Side-chain substitutions in a minibinder against a FabA/FabZ dehydratase

The target was a beta-hydroxyacyl-(acyl-carrier-protein) dehydratase, FabA/FabZ, from Sporocytophaga: MLQEKNFYKVQAVEPVTEGSLKVRVELNEKHKIFEGHFPGNPVVPGVCMVQMIKEMLSSVLEKELTLVTGDNLKFMNIVNPEVNKFLDFDINYKQLEDSVIKVNNTIFFEDKVFFKFSGTFK

The starting design was a 71-residue minibinder: QRKWNKILILLQELLDDGVYENPYIFRILQGPPTPEQIKGIKKSFKKLEDIPKVRKLMNELKKNGYEYLVN

Structure prediction before any mutation:
């Protein structure tokens, strides 16, 4: 888990209603991933953003989740953890049949949207 | 969209396994790489090709028209 590897810290969690979750994180710009991605120009990989969504949802639902589908991944703005140290996650989810969880997520901070994801976990 | 699912799942599994010391392979989903990034991706695959999940990822890339990233 990226959280256990100190890739990010959860600063605040705000369960709005059932099926809605808001999370603020602080990124660790000194994480080993950023030494190679990319030297002198750190960028959060898209797969790390999907992984953070999974870890947050797993924590709230208290179950291990596995990605089933990535239906839509939109890269709106590059996340440089030296400039964009804090991120807000707006996560909407619902349980479907067969323990499948459908998710829609926006990653942003203040007025800037970085990433949008829709997909399923189980 | 569905052709990415297997590639995305494999990348997530590799990330969970801690295979991120050569992170160029995670660039694949964020748009067309530059020639220098392609060199880095190929180097990473050569270093990691003994890992079975990495070989699975390389095969999925070949099947989906991304052979230029693995050869």
């Amino acid at each position: 888990m990226l959280q256990e590897k100190n890739f990010y810290k959860v600063q605040a969690v705000e369960p709005v209603t059932e099926g809605s979750l808001k999370v603020r994180v602080e990124l660790n710009e000194k994480h080993k991933i950023f030494e190679g991605h990319f030297p002198g120009n750190p960028v959060v990989p898209g797969v790390c953003m999907v992984q953070m969504i999974k870890e947050m949802l797993s924590s709230v639902l208290e179950k291990e989740l596995t990605l089933v589908t990535g239906d839509n991944l939109k890269f709106m703005n590059i996340v440089n953890p030296e400039v964009n140290k804090f991120l807000d996650f707006d996560i909407n989810y619902k349980q479907l049949e067969d323990s499948v969880i459908k998710v829609n997520n926006t990653i942003f901070f203040e007025d800037k949207v970085f990433f949008k994801f829709s997909g399923t976990f189980k | 969209q569905r052709k990415w699912n297997k590639i995305l799942i494999l990348l997530q599994e590799l990330l969970d396994d801690g295979v991120y010391e050569n992170p160029y392979i995670f660039r694949i989903l964020q748009g067309p790489p530059t020639p220098e990034q392609i060199k880095g991706i190929k180097k990473s695959f050569k270093k990691l090709e003994d890992i079975p999940k990495v070989r699975k990822l390389m095969n999925e890339l070949k099947k989906n028209g991304y052979e230029y990233l693995v050869n």

The site centred on target Val47, in a helix that begins at Gly46. The binder's first helix ran from the target strand around Leu67 toward target Gln51 and Lys54, while its second helix and flanking loops faced target Ile33, Phe38, Pro45 and Phe75. All structures and binding changes here were computed, and none was measured. Each variant was built on the best design up to that point, called the parent sequence, and compared with it.

1. R27V shortened an arginine in the binder's second helix that lay against target Phe38. The substitution was predicted to be neutral for binding, and the parent sequence stayed. Val27 made no lasting contact, and binder Leu15 lost touch with target Leu2, which suggested that neither interaction contributed much.

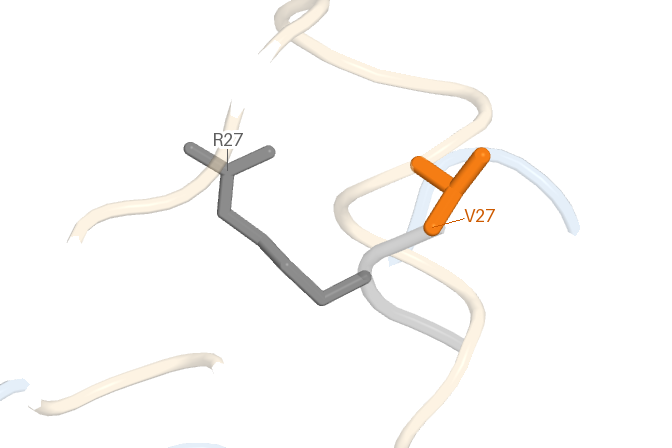
R27V, with the old binder laid onto the new pose, the old side chain gray and the new one orange; target residues, blue in close-ups, are too distant to appear here. These views use one predicted model apiece and draw its polar contacts as dashes; the discussion ignores those that don't recur across predictions.

2. D16V+R27E changed the same arginine along with binder Asp16, which hydrogen-bonded to target Gln51 and formed a salt bridge with Lys54, close to the like-charged Glu55. The models suggested no real difference in affinity, and the pair was dropped. Glu27 still met Phe38, and Val16 made a backbone hydrogen bond to target Lys5. The salt bridge seemed dispensable here, perhaps because the repulsion from Glu55 went with it.

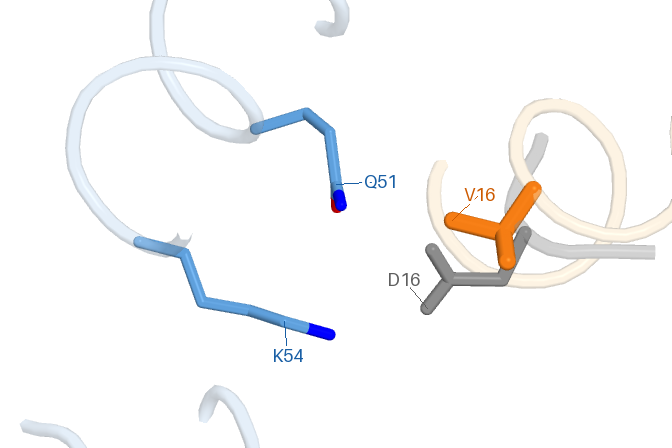
D16V with target Gln51 and Lys54.

3. Q12T+L15V altered the first helix, where Gln12 hydrogen-bonded to the target's Val47 backbone and touched Val50 and Gln51, and Leu15 contacted target Leu2, Val47, Cys48 and Gln51. The pair was a predicted improvement and became the parent sequence. Thr12 sat against Val47 and Val50, Val15 kept all the leucine's partners but Cys48, and binder Asp16 gained hydrogen bonds to target Met1. Shorter side chains may have let the helix settle closer, though neither substitution could be credited alone.

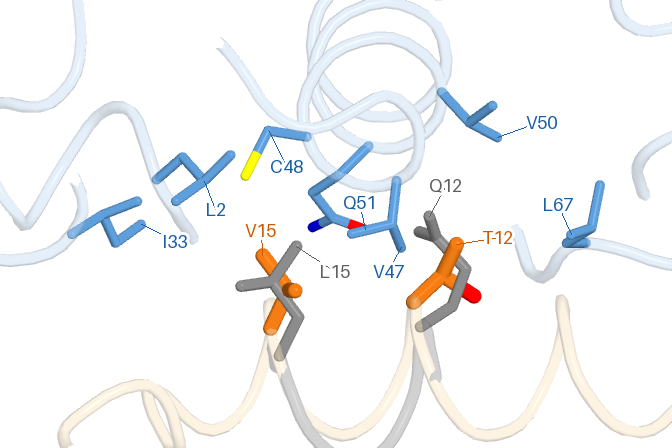
Q12T+L15V with target Leu2, Val47, Cys48, Val50 and Gln51.

4. T12Q+Q30Y restored glutamine in place of Thr12, beside target Val47 and Val50, and replaced Gln30, a loop residue that touched target Pro45, Gly46 and Phe75 and hydrogen-bonded to the Gly46 backbone. Computed affinity fell far below that of the parent sequence, which was kept. The binder could not be placed reliably. Undoing Thr12 and putting a ring beside Gly46 were both plausible causes.

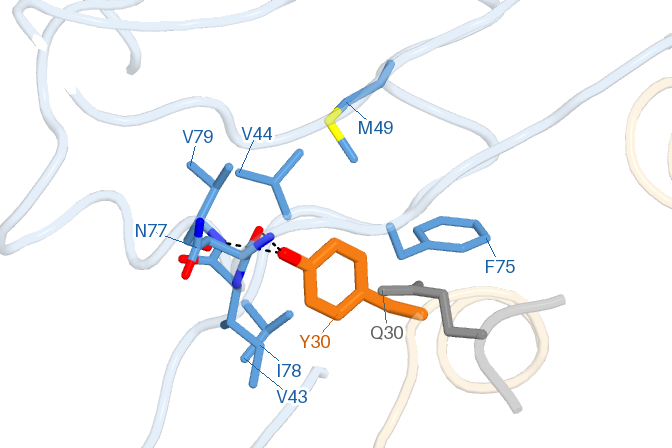
Q30Y with target Val43, Val44, Phe75 and Ile78.

5. I9A trimmed a first-helix isoleucine resting on target Leu67. Carrying it, the binder was expected to bind like the parent sequence, and it was not adopted. Alanine still reached Leu67, so the extra hydrophobic bulk apparently added little.

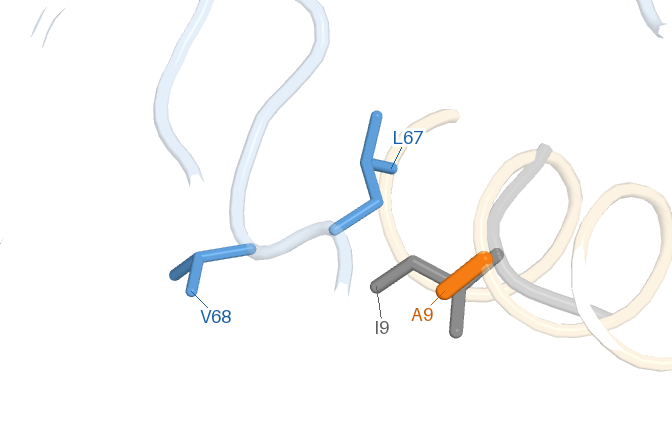
I9A with target Leu67 and Val68.

6. D16L+Y24H replaced Asp16, with its polar links to target Met1, Gln51 and Lys54, and Tyr24, which leaned on target Phe38. The pair rendered the binder less potent in the prediction and was set aside. His24 kept Phe38, but Leu16 only packed against Met1 and Gln51, and binder Thr12 and Val15 both lost target Val47. Losing the aspartate's bonds may have shifted the helix in this parent sequence, although valine had been tolerated there earlier and His24 could share the blame.

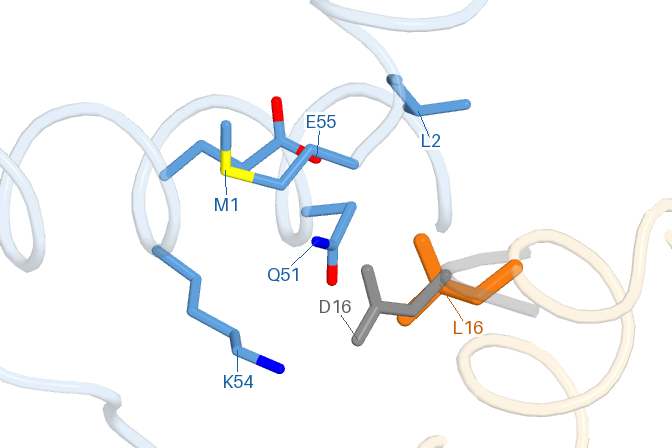
D16L with target Met1, Gln51, Lys54 and Glu55.

7. N5R+D16W enlarged side chains at both ends of the first helix. Binder Asn5 had touched target Thr69 and hydrogen-bonded to the Val68 and Gly70 backbone, while Asp16 held target Met1, Gln51 and Lys54. The pair was predicted to be strongly detrimental and was discarded. No dependable binding mode emerged, possibly because two compact polar anchors were lost together.

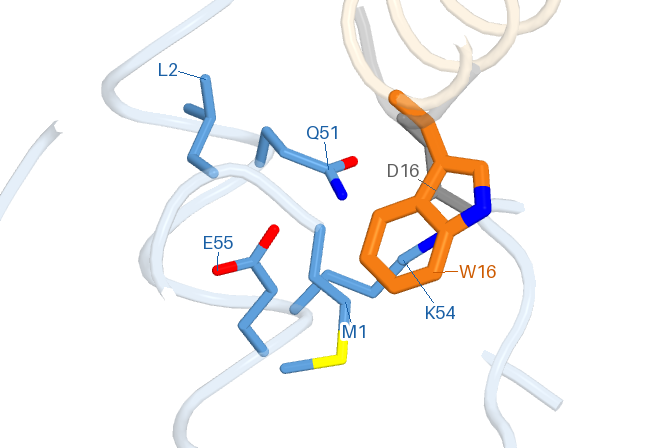
D16W laid onto the earlier design's pose, with target Met1, Gln51 and Lys54.

8. N5D put a charge on that same asparagine, beside target Val68, Thr69 and Gly70. The computed result was probably no real change in affinity, so Asn5 stayed. Asp5 kept the Thr69 contact and the Gly70 hydrogen bond, though not the bond to Val68. A small polar side chain seemed to suffice, charged or not.

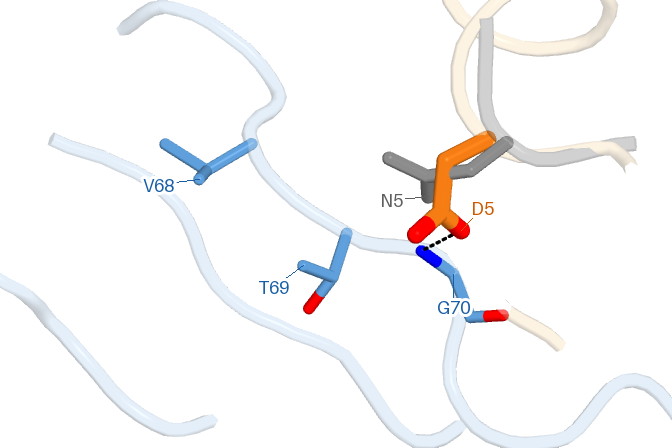
N5D with target Val68, Thr69 and Gly70.

9. P23M replaced a proline early in the second helix that contacted target Ile33, Gly36 and His37. It was modelled as a neutral change for binding and was not carried forward. Met23 kept Ile33 and reached target Pro45 and Cys48, while binder Thr12 and Val15 lost target Val47. Gains on one helix may have cancelled losses on the other.

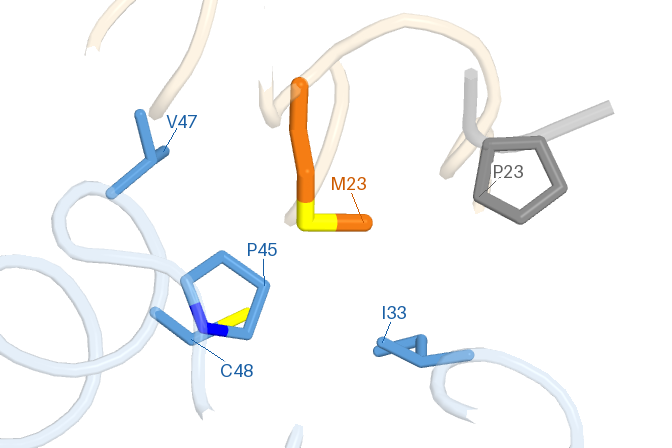
P23M, with the old binder laid onto the new pose, beside target Ile33, Pro45, Val47 and Cys48.

10. L11E+D16S changed Leu11, which covered target Val47, and shortened Asp16, the partner of target Met1, Gln51 and Lys54. Predicted affinity was greatly diminished, and the parent sequence stood. The complex was too uncertain for contacts to be read. Burying a carboxylate against valine would be costly, but the serine's share could not be separated out.

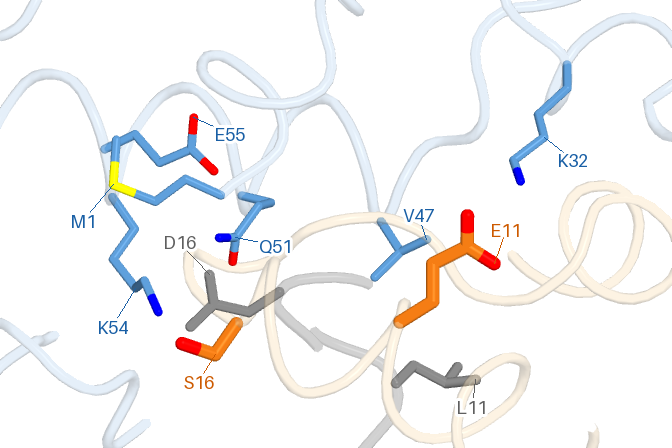
L11E+D16S laid onto the earlier design's pose, with target Met1, Val47, Gln51 and Lys54.

11. Y20K+F26L removed two binder aromatics: Tyr20, in the loop against target His31, Lys32 and Ile33, and Phe26, over target Pro45 and Val47. This variant was expected to bind worse than the parent sequence and was dropped. Lys20 only grazed Ile33, and Leu26 kept Pro45 but lost Val47. The rings probably covered these surfaces better than their replacements did.

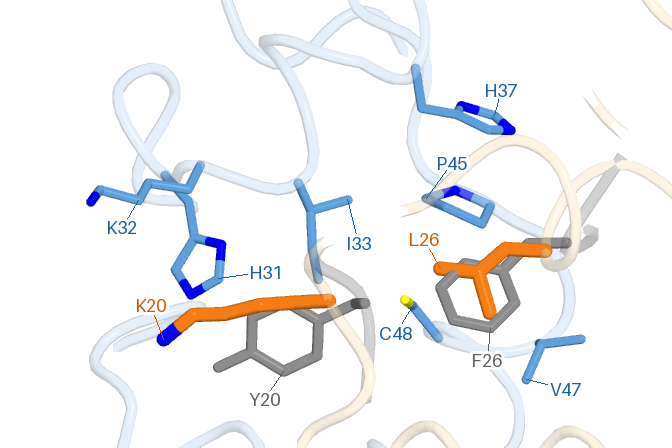
Y20K+F26L with target His31, Lys32, Ile33, Pro45 and Val47.

12. L8K+P23L changed Leu8, which lay against target Leu67 and Leu73, and Pro23, beside target Ile33, Gly36 and His37. The pair left the binder far less potent in the model and was rejected. No trustworthy placement was found. Since position 23 had accepted methionine, a lysine charge beside two leucines seemed the likelier cause.

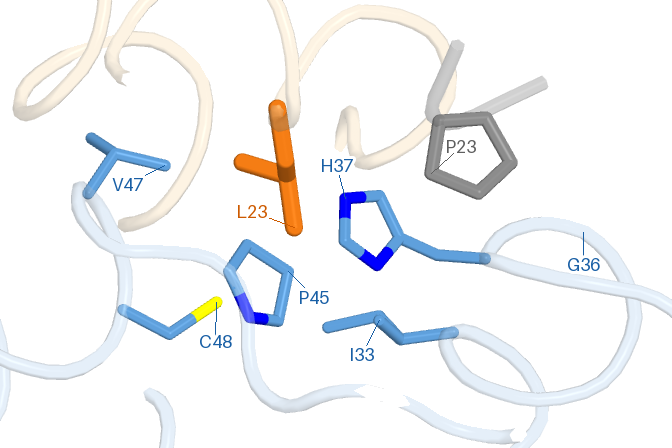
P23L laid onto the earlier design's pose, with target Ile33, Gly36 and His37.

13. Q30D put a shorter, acidic residue in place of the glutamine that bonded to the target's Gly46 backbone and touched Pro45 and Phe75. It was predicted to be highly beneficial and entered the parent sequence. Asp30 retained the hydrogen bond and the Phe75 contact; elsewhere, binder Tyr20 reached target Leu2 and binder Glu21 formed a salt bridge with target Lys32. Backbone amides at the start of a helix lack their usual partners, so a short carboxylate plausibly capped the target helix at Gly46.

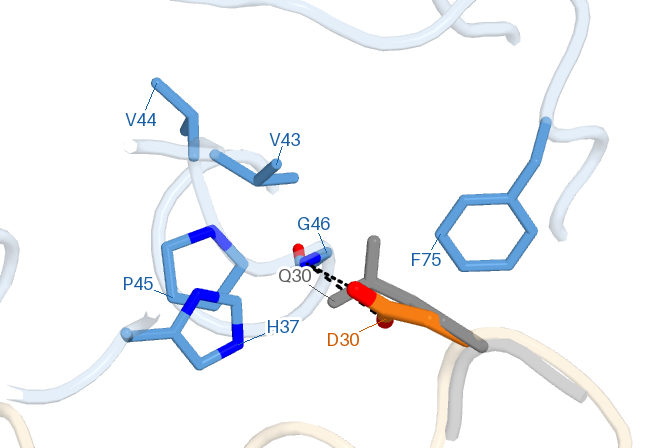
Q30D with target Pro45, Gly46 and Phe75.

14. V15I+D30T enlarged Val15, then touching target Leu2, Val47, Cys48 and Gln51, and replaced the aspartate at target Gly46 and Phe75. The prediction was a large loss in affinity, and neither substitution was kept. Thr30 merely brushed target His37 and Gly46, Ile15 held only Val47 and Gln51, and binder Thr12 lost target Val47 and Val50. Both the missing hydrogen bond and a disturbed first helix could have contributed.

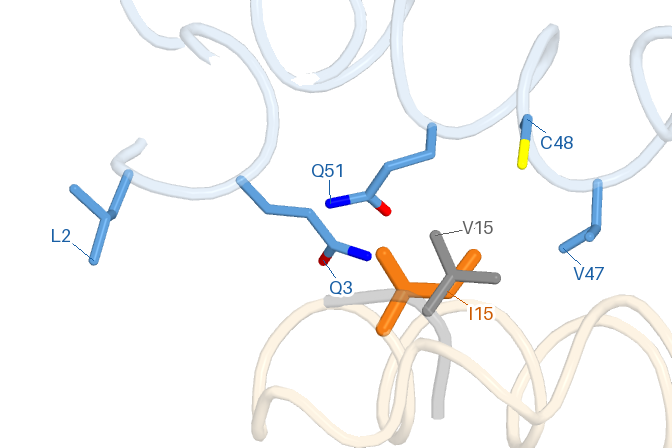
V15I with target Leu2, Val47, Cys48 and Gln51.

15. F26G+R27L changed neighbours in the second helix, Phe26 on target Pro45 and Val47 and Arg27 on target Phe38. The pair was a major setback for computed binding and was discarded. Leu27 still touched Phe38, but Gly26 had no stable contact, and binder Leu29 lost Val47. Given the earlier tolerance at position 27, the glycine was the likelier cause, as it removed a ring and may have loosened the helix.

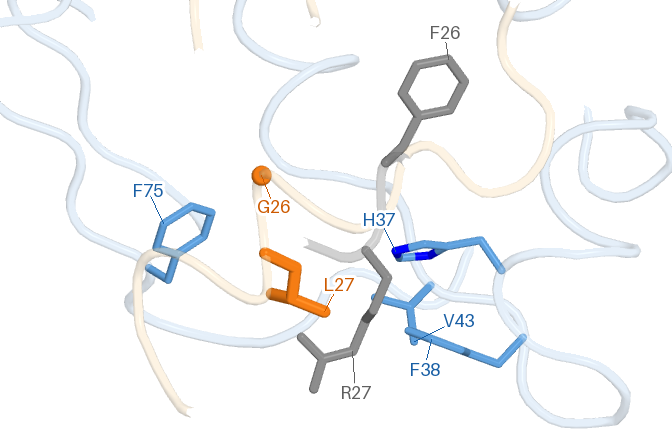
F26G+R27L, with the old binder laid onto the new pose, near target His37, Phe38, Val43 and Phe75.

16. Y24S+D30W took away the ring facing target Phe38 and placed a large one where Asp30 met target Gly46 and Phe75. Modelled affinity dropped steeply, leaving the parent sequence unchanged. Ser24 scarcely reached target Gly36, and Trp30 lay against target Val43, Phe75 and Ile78 without bonding to Gly46. The new hydrophobic packing apparently could not repay what the two positions had lost.

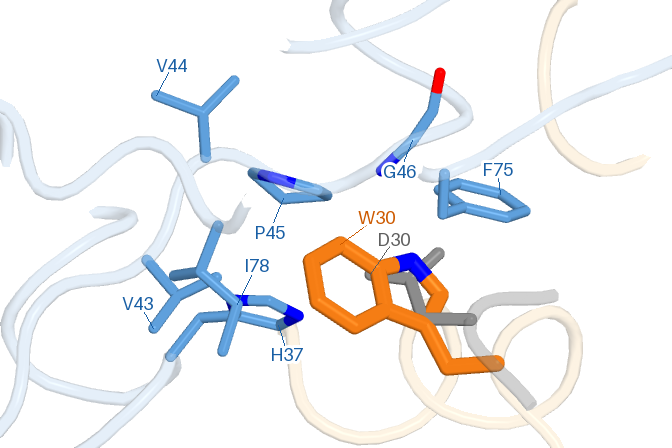
D30W with target Val43, Gly46, Phe75 and Ile78.

17. L8T+I9E made two first-helix positions polar: Leu8, against target Leu67 and Leu73, and Ile9, against Leu67. Carrying both, the binder was predicted to bind better, and it became the parent sequence. Thr8 kept only Leu67, Glu9 lay along target Thr66 and Leu67, and binder Asn5 lost its bond to target Val68. These contacts did not readily explain the gain, and neither substitution was tested alone.

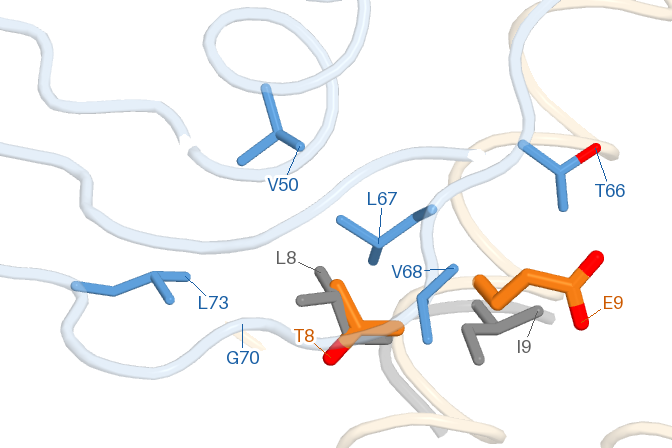
L8T+I9E with target Thr66, Leu67, Val68 and Leu73.

18. Y20H+D30E changed Tyr20, by then touching target Leu2, Lys5, His31 and Ile33, and lengthened the acid at target Gly46 and Phe75 by one methylene. The pair made the binder much less potent in the prediction and was not retained. Its position on the target was unresolved. Glutamate may have overshot Gly46, or the smaller histidine may have covered too little surface.

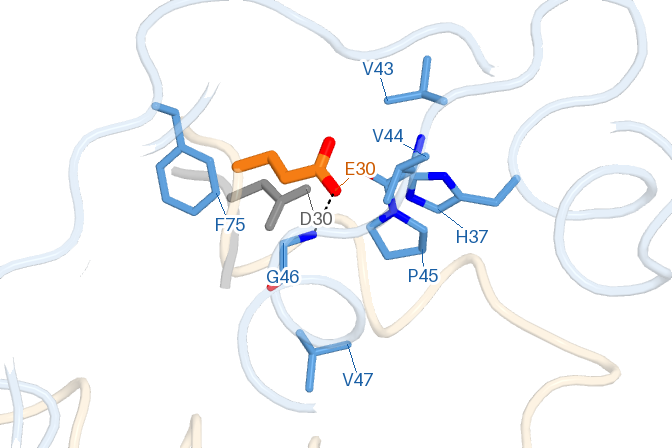
D30E with target Pro45, Gly46, Val47 and Phe75.

19. V15I, on its own, added one carbon to the valine lying against target Val47 and Gln51. It was predicted to be strongly detrimental, so Val15 stayed. Ile15 kept both partners and reached target Leu2, which binder Tyr20 lost. That small exchange hardly explained so large an effect; as leucine had been accommodated in the starting design, isoleucine's shape may have mattered more than its size. The result also meant that the loss in variant 14 could not be assigned to Thr30.

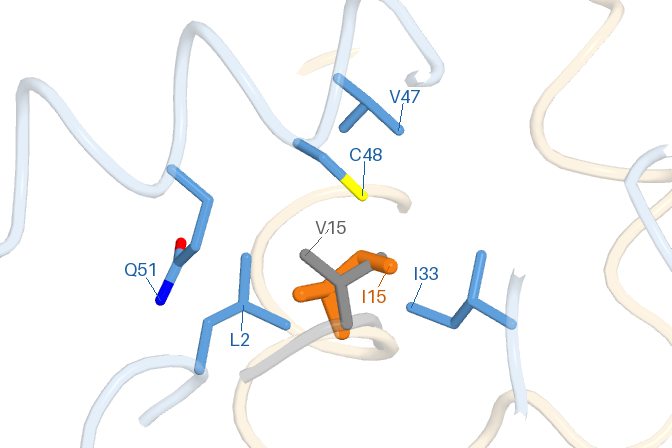
V15I with target Leu2, Ile33, Val47, Cys48 and Gln51.

The best design carried L8T+I9E+Q12T+L15V+Q30D and was predicted to bind far better than the start, with a confidently modelled interface: QRKWNKITELLTELVDDGVYENPYIFRILDGPPTPEQIKGIKKSFKKLEDIPKVRKLMNELKKNGYEYLVN

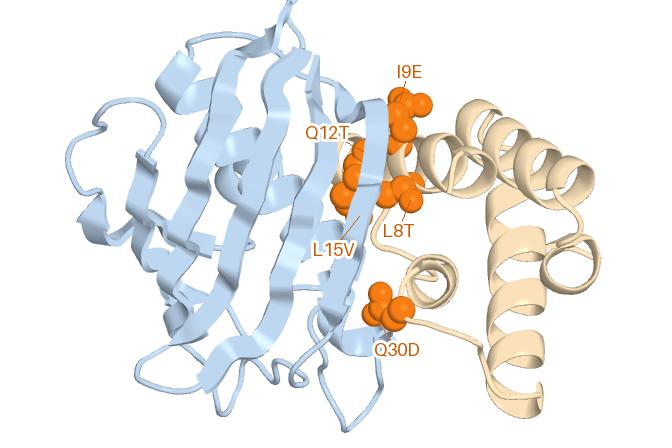
The final complex, with the target pale blue, the binder pale orange and the side chains that differ from the start as orange spheres.

The predictions favored a binder that surrounded target Val47 with close-fitting side chains and anchored itself with short polar ones. The clearest preference was for aspartate at binder position 30, bonded to the target's Gly46 backbone. Around Val47, they favored binder Thr12 and Val15 as a pair, with hydrophobic Leu11 and Leu29 and aromatic Phe26. Farther out, the best design kept Tyr20 on target His31 and Ile33, Tyr24 on target Phe38, Glu21 by target Lys32, and Asp16 among target Met1, Gln51 and Lys54, though none of these was tested singly. Along the target strand, binder position 5 accepted asparagine or aspartate, and Thr8 with Glu9 did better than the original hydrophobic pair. Binder positions 9, 23 and 27 each tolerated a quite different side chain.

The one substitution the predictions disfavored in isolation was isoleucine at binder position 15. On the weaker evidence of paired substitutions, they also argued against lysine at binder position 8, glutamate at 11, bulky residues at 5 and 16, replacing the aromatics at 20, 24 and 26, and exchanging Asp30 for anything longer or larger.